Substitutions in a minibinder against corrinoid adenosyltransferase

The target is corrinoid adenosyltransferase from Bacteroidota.

Target sequence: MGKGKKIYTHTGDQGETSLIGGQRVPKSHEKIEAYGTLDELNAFTGLVIDLCNDMPTKEFLMLIQQKLFAVESLFAAASSEFQKDLLGVYENDIEMLEREIDRMNEVLPQLNSFILPAGHPSISSAHVARTVCRRAERCMVRAFSGSEQELAALKFINRLSDFFFVLARKFAFDLNIPEIPWPANK

Starting binder sequence: GVRRFLAILSALAGPARVEQFLRFQIREFQQALASGKLSPKERREVEDLLRYAQAAYREFKRQNQ

Folding the sequences together gives this model.
Amino acid sequence: MGKGKKIYTHTGDQGETSLIGGQRVPKSHEKIEAYGTLDELNAFTGLVIDLCNDMPTKEFLMLIQQKLFAVESLFAAASSEFQKDLLGVYENDIEMLEREIDRMNEVLPQLNSFILPAGHPSISSAHVARTVCRRAERCMVRAFSGSEQELAALKFINRLSDFFFVLARKFAFDLNIPEIPWPANK
Amino acid sequence: GVRRFLAILSALAGPARVEQFLRFQIREFQQALASGKLSPKERREVEDLLRYAQAAYREFKRQNQ
Repeated sequence: MGKGKKIYTHTGDQGETSLIGGQRVPKSHEKIEAYGTLDELNAFTGLVIDLCNDMPTKEFLMLIQQKLFAVESLFAAASSEFQKDLLGVYENDIEMLEREIDRMNEVLPQLNSFILPAGHPSISSAHVARTVCRRAERCMVRAFSGSEQELAALKFINRLSDFFFVLARKFAFDLNIPEIPWPANK
Repeated sequence: GVRRFLAILSALAGPARVEQFLRFQIREFQQALASGKLSPKERREVEDLLRYAQAAYREFKRQNQ
């Protein structure tokens, strides 16, 4: 058997000189950063699933993973023209997040301060997902082409960071782990 | 078109993941239509999306037979 298939391509070899010499990252690079970070977010959502013991919550997070794949595909498209052919996220998807946030908040105490993002692996993993979600949003803004599909995706990702914050609180509640205010001087 | 959509998805994920996503989208649109909660305009839009997702799924199956 010979060496087999090449694993690499030369596609990056020609485009990289414009980046080094120009000191600017082209729009295609920003799209790669956006969908790469969304893929990372999906992986950390998987970690939250694996650390979670509540089946309804796991099932909801698996729905989120499907929506993240849809968002990723938008930013993998070469132009907004190709995005018209894609299935993205819709207003109902944002409403789904809002309803789940509201459901969890019904049993959670009101916060008056920052809380430390720790206490249990399920709690900390939800906070990791929250922070990656915020970074993905920043990457998406930098790659933003102005389409309505991208705008809906930005709203979804923004709400998703709120969801992970509330989820971390809900995990602490369900595990009877006290949340630690920061700063702790009150 | 459907072929361009599938090419983008296939660049991101293997066939099992792409199939899972297409089946999920079809189910989601079917559930929305069954809900009785859509305005006439929203209903037409979801019907168009469902037909597109179903066409994508049929093409996916043809490509992966």

All structures and effects on binding described here are computed, and none has been tested experimentally.

1. If only variants that improve binding are worth keeping, does L12M/R17F qualify? It does not: predicted binding falls relative to the parent, the best design so far. In the parent, L12 on the binder's first helix nestles against target Y35, F69, E72, S73 and A76, while R17 on the second helix only grazes the target. The variant cannot be placed reliably, so neither substitution can be singled out.

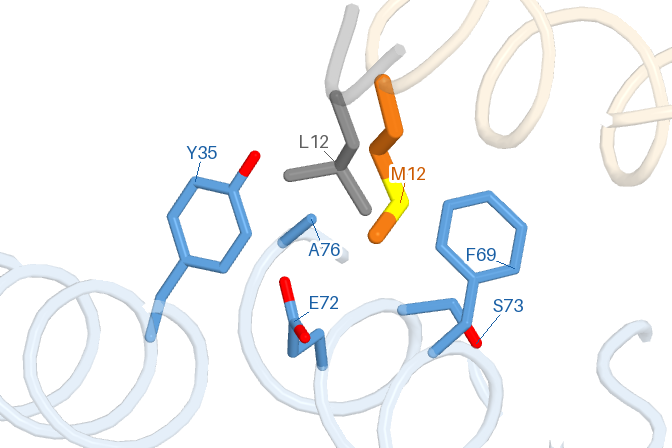
L12M beside target Y35, F69, E72, S73 and A76, with the old side chain gray, the new one orange and target residues blue. Each close-up shows one of several predicted models, with close polar atoms joined by dashes; the description keeps to bonds found in a majority of the models.

2. Does R4Y/L12Y make the complex less stable? Yes, the model makes it far less stable and finds no dependable binding position. Binder R4 lies against target F82 and forms a salt bridge with D85, which tyrosine cannot reproduce. A bulky ring may also crowd the site that holds L12.

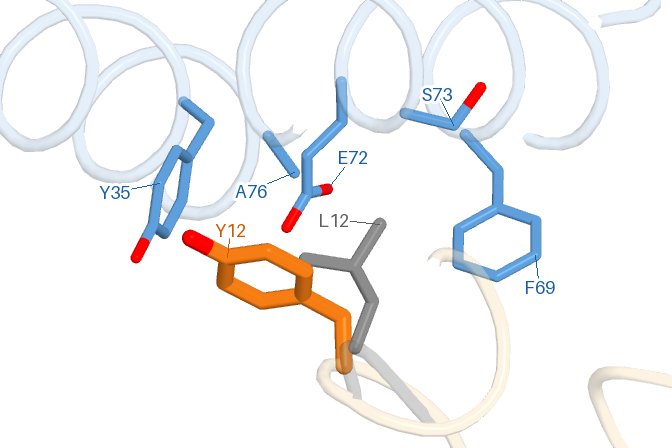
L12Y laid onto the parent's pose, near target Y35, F69, E72, S73 and A76.

3. Does L9Q/L49R outperform the parent? No, it is predicted to do far worse. Binder L9, on the first helix, rests on target F69, and L49, on the third, rests on Y90. Polar replacements may weaken these hydrophobic contacts, though the variant's placement is too uncertain to show it.

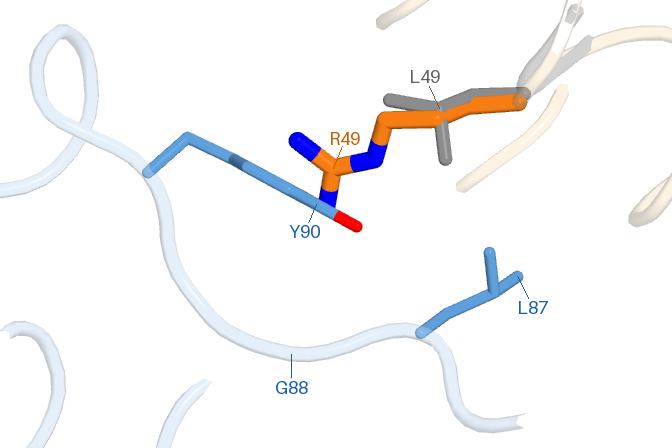
L49R laid onto the parent's pose, near target L87, G88 and Y90.

4. What does A11K do to recognition of the target? Predicted recognition improves, and this variant becomes the parent. Neither alanine nor lysine at this first-helix position keeps a steady hold on the target, so direct contacts do not explain the gain. Nearby, binder I8 picks up a contact with target A76.

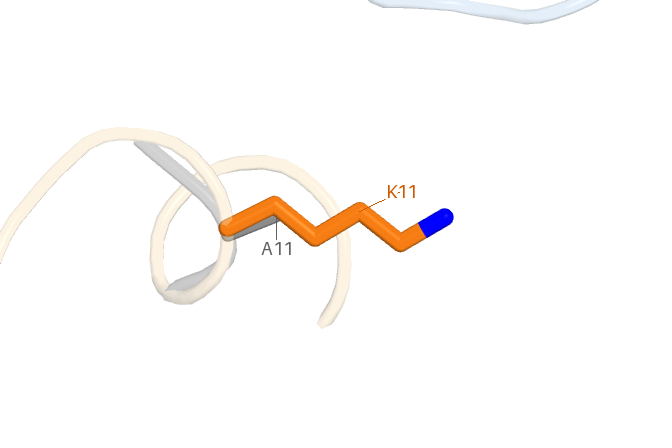
A11K, with no target residue close enough to be drawn.

5. Does G1N/Y52F earn a place as an improvement? No, computed binding goes down. In the parent, the backbone of binder G1 hydrogen-bonds to target D85, while Y52 on the third helix bonds to the D85 backbone and leans on D85 and L87. Now N1 merely brushes F82, and F52 brushes D85. The binder's R4 salt bridge and the contact of its L49 with target Y90 also vanish, suggesting that this whole edge loosens.

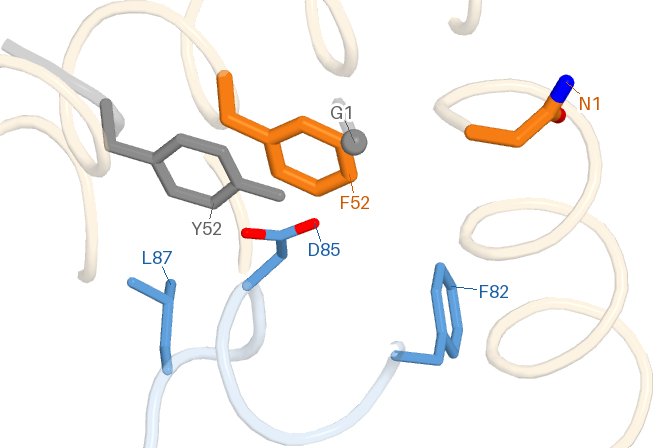
Y52F and G1N beside target F82, D85 and L87.

6. Does L49K destabilize the association? Yes, the modeled complex is less stable. Lysine keeps the leucine's contact with target Y90 and adds L87, and binder E28 no longer sits close to the like charge of target D93. These changes look harmless and leave the decline unexplained.

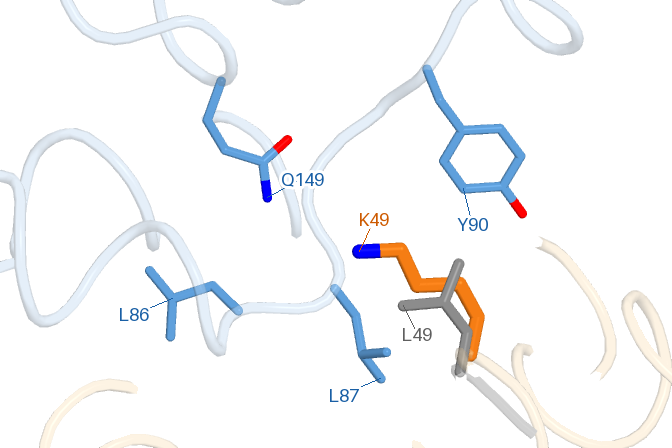
L49K beside target L86, L87, Y90 and Q149.

7. Is it fair to say that G1N/F21Y beats the parent? Yes, it is predicted to bind better, and both substitutions are carried forward. N1 preserves the backbone hydrogen bond to target D85. On the second helix, Y21 keeps the phenylalanine's contacts with target F69 and A70, gives up Q66 and gains a hydrogen bond to the L87 backbone. The added hydroxyl may help, but its effect is not separated from that of N1.

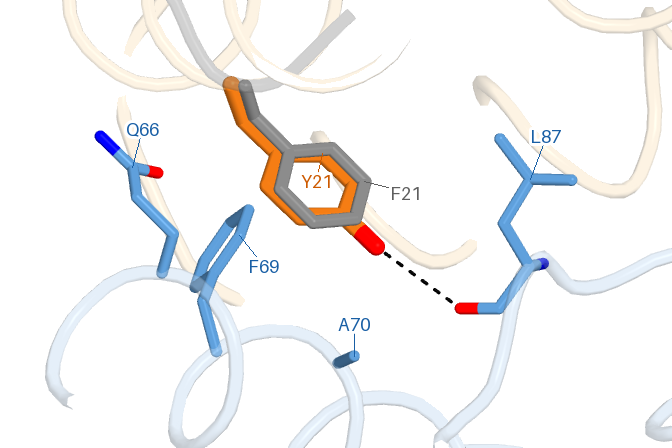
F21Y beside target Q66, F69, A70 and L87.

8. How does F24A affect recognition? In the model, recognition suffers. The ring of binder F24, on the second helix, spreads across target L63, Q66 and K67, whereas alanine reaches only Q66. The smaller side chain probably leaves too much of this helical surface uncovered.

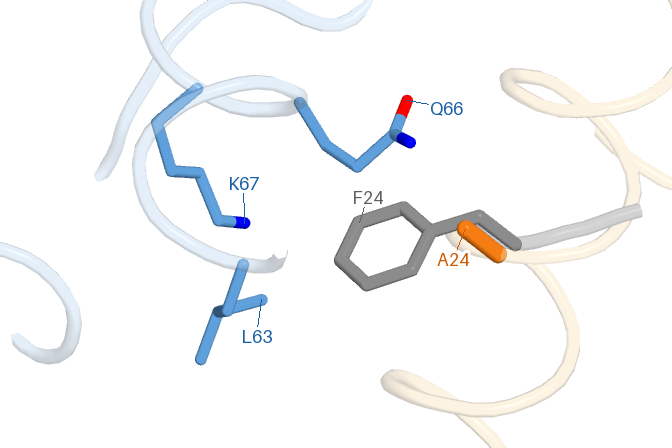
F24A beside target L63, Q66 and K67.

9. Does A53V qualify as a gain in binding? It does: predicted binding rises, and it joins the parent. Alanine on the third helix hardly reaches target L87, but the larger valine settles against it. Binder Y21 also trades its hydrogen bond to the L87 backbone for packing against that residue. Fuller hydrophobic cover of this loop leucine is a likely benefit, and the hydrogen bond appears dispensable.

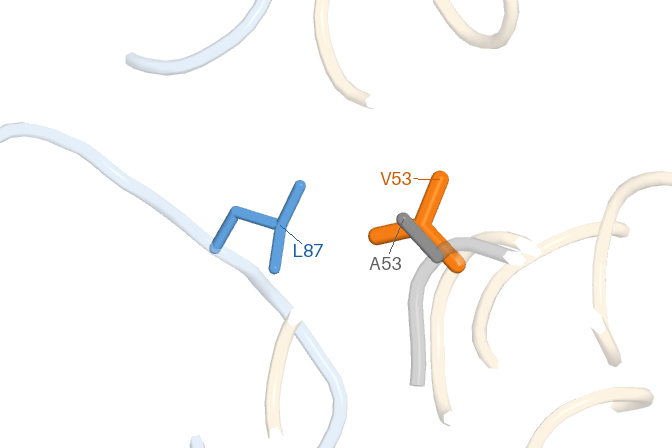
A53V beside target L87.

10. Is the complex less stable with L12V/G14T? Yes, computed stability drops sharply, and no trustworthy binding arrangement emerges. Valine shortens the side chain that fills the site around target Y35 and F69. Binder G14 has no lasting target contact, but it lies in the loop after the first helix, where branched threonine may resist a turn that glycine allows.

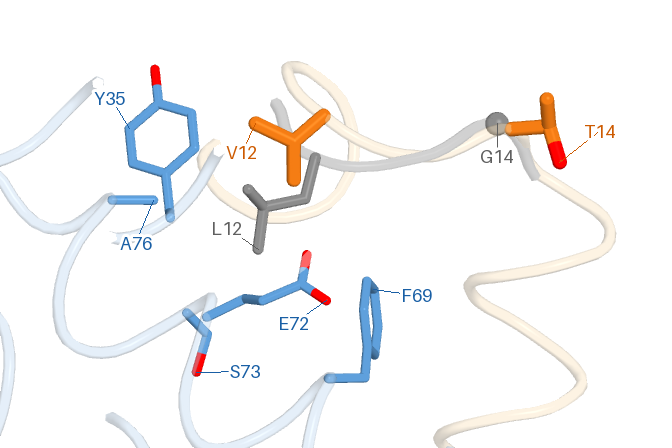
L12V/G14T laid onto the parent's pose, near target Y35, F69, E72, S73 and A76.

11. Does L12V alone outperform the parent? No, it is predicted to underperform. Valine retains target F69 and E72 but loses Y35, S73 and A76, and a new contact between binder I8 and target F82 does not make up for it. Leucine's reach seems to matter. The decline is milder than in step 10, suggesting that G14T did additional harm there.

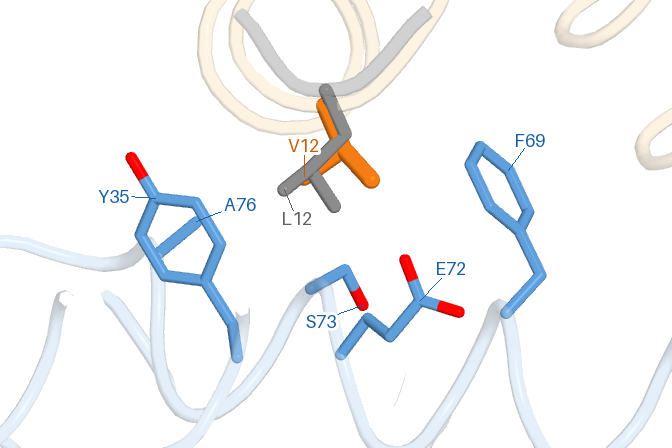
L12V beside target Y35, F69, E72, S73 and A76.

12. What happens to recognition with R4E? It is expected to weaken. Glutamate on the first helix still touches target F82, but the arginine's packing and salt bridge with D85 are gone. Putting a negative charge near an aspartate plausibly replaces attraction with repulsion.

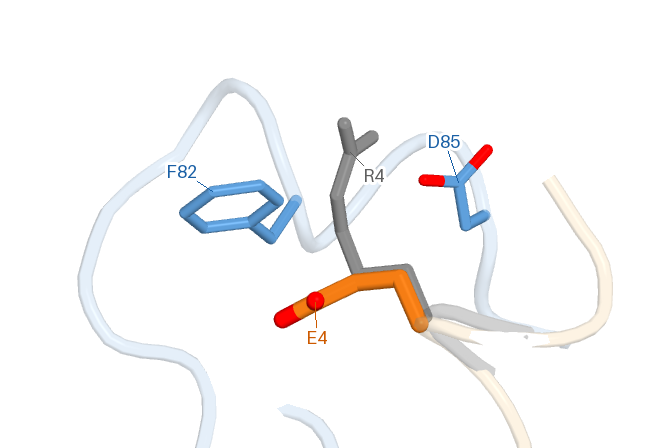
R4E beside target F82 and D85.

13. Does L12V/V18I make the cut? It does not, as modeled binding declines. This time V12 holds target Y35 and F69 but misses E72, S73 and A76, while binder I8 again gains F82. Position 18, on the second helix, makes no consistent target contact with either side chain. As in step 11, valine seems too short to span the site.

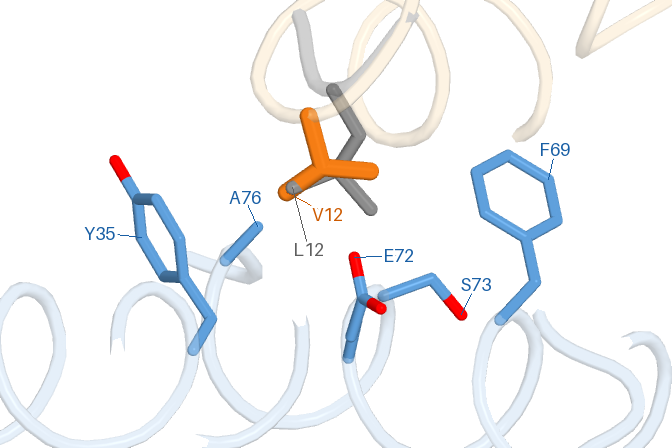
L12V beside target Y35, F69, E72, S73 and A76.

14. Does Y52F reduce the stability of the complex? Yes, the predicted loss is large. Removing the tyrosine hydroxyl eliminates the hydrogen bond to the backbone of target D85, and the ring that lay against D85 now scarcely meets it. The hydroxyl probably anchors the third helix to this target segment, which would also account for the loosening in step 5.

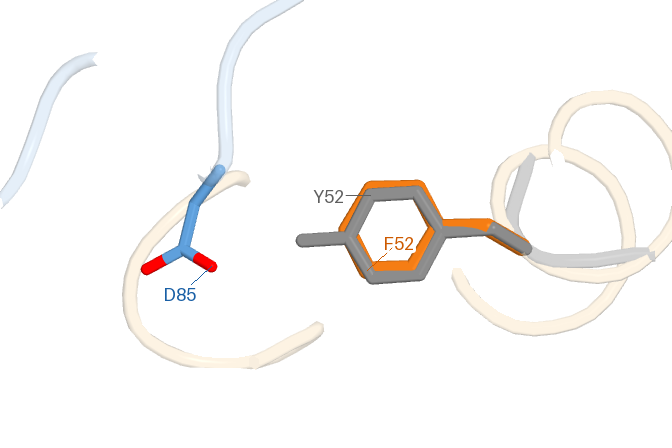
Y52F beside target D85, with the old binder laid onto the new pose.

15. Would it be accurate to say that Q20S/L49K surpasses the parent? Yes, predicted binding is better, and both substitutions are kept. On the second helix, Q20 only skims target Q66, whereas S20 hydrogen-bonds to it. K49 rests on target Y90, which the leucine by now only grazes. Meanwhile, binder Y21 loses its packing on target L87, and binder K11 loses a hydrogen bond it had acquired to the A76 backbone. Since L49K alone hurt in step 6, serine is a tempting explanation, but the parent has changed and Q20S is not tested alone.

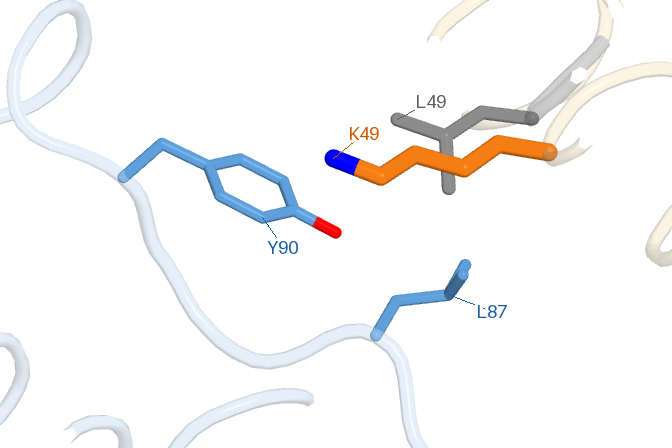
L49K beside target L87 and Y90.

16. How well does F5H/S20Y recognize the target? Far less well than the parent, according to the model. Binder F5, on the first helix, lies against target D85, L86 and L87. Histidine keeps the leucine contacts and hydrogen-bonds to the D85 backbone, but is a more polar partner for this hydrophobic patch. Y20 touches target Q66 without the serine's hydrogen bond. Either change could be responsible.

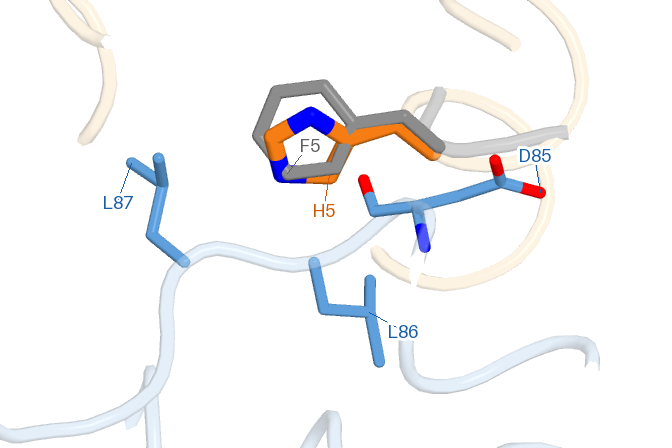
F5H beside target D85, L86 and L87.

The best design overall comes from step 15. It carries G1N/A11K/Q20S/F21Y/L49K/A53V and is predicted to bind far better than the starting binder, with a confidently modeled interface.

Final binder sequence: NVRRFLAILSKLAGPARVESYLRFQIREFQQALASGKLSPKERREVEDKLRYVQAAYREFKRQNQ

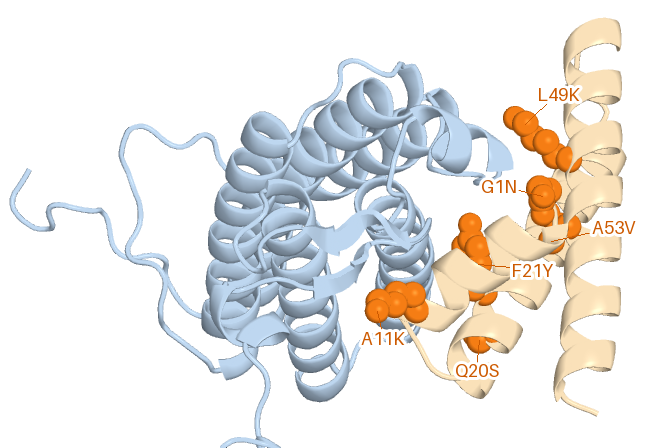
The final complex, with the target pale blue, the binder pale orange and side chains that differ from the start as orange spheres.

Against this target, the predictions favor hydrophobic side chains of well-matched size. Leucine at binder position 12 spans target Y35, F69, E72, S73 and A76, and every variant replacing it fares worse. Phenylalanine at 24 covers target L63, Q66 and K67, and valine at 53 reaches target L87. Binder F5, I8, L9 and Y21 extend this surface over target F69, L86 and their neighbors, although they are not tested individually.

Around target D85, the predictions favor a positive side chain at binder position 4 and a tyrosine at 52 to bond with the backbone. Lysine at 11 helps for unclear reasons. Serine at 20, bonded to target Q66, and lysine at 49, against target Y90, have support only as a pair. The modeled results argue against shrinking 12 or 24, reversing the charge at 4, removing the hydroxyl at 52 and, less certainly, replacing the loop glycine at 14 with threonine.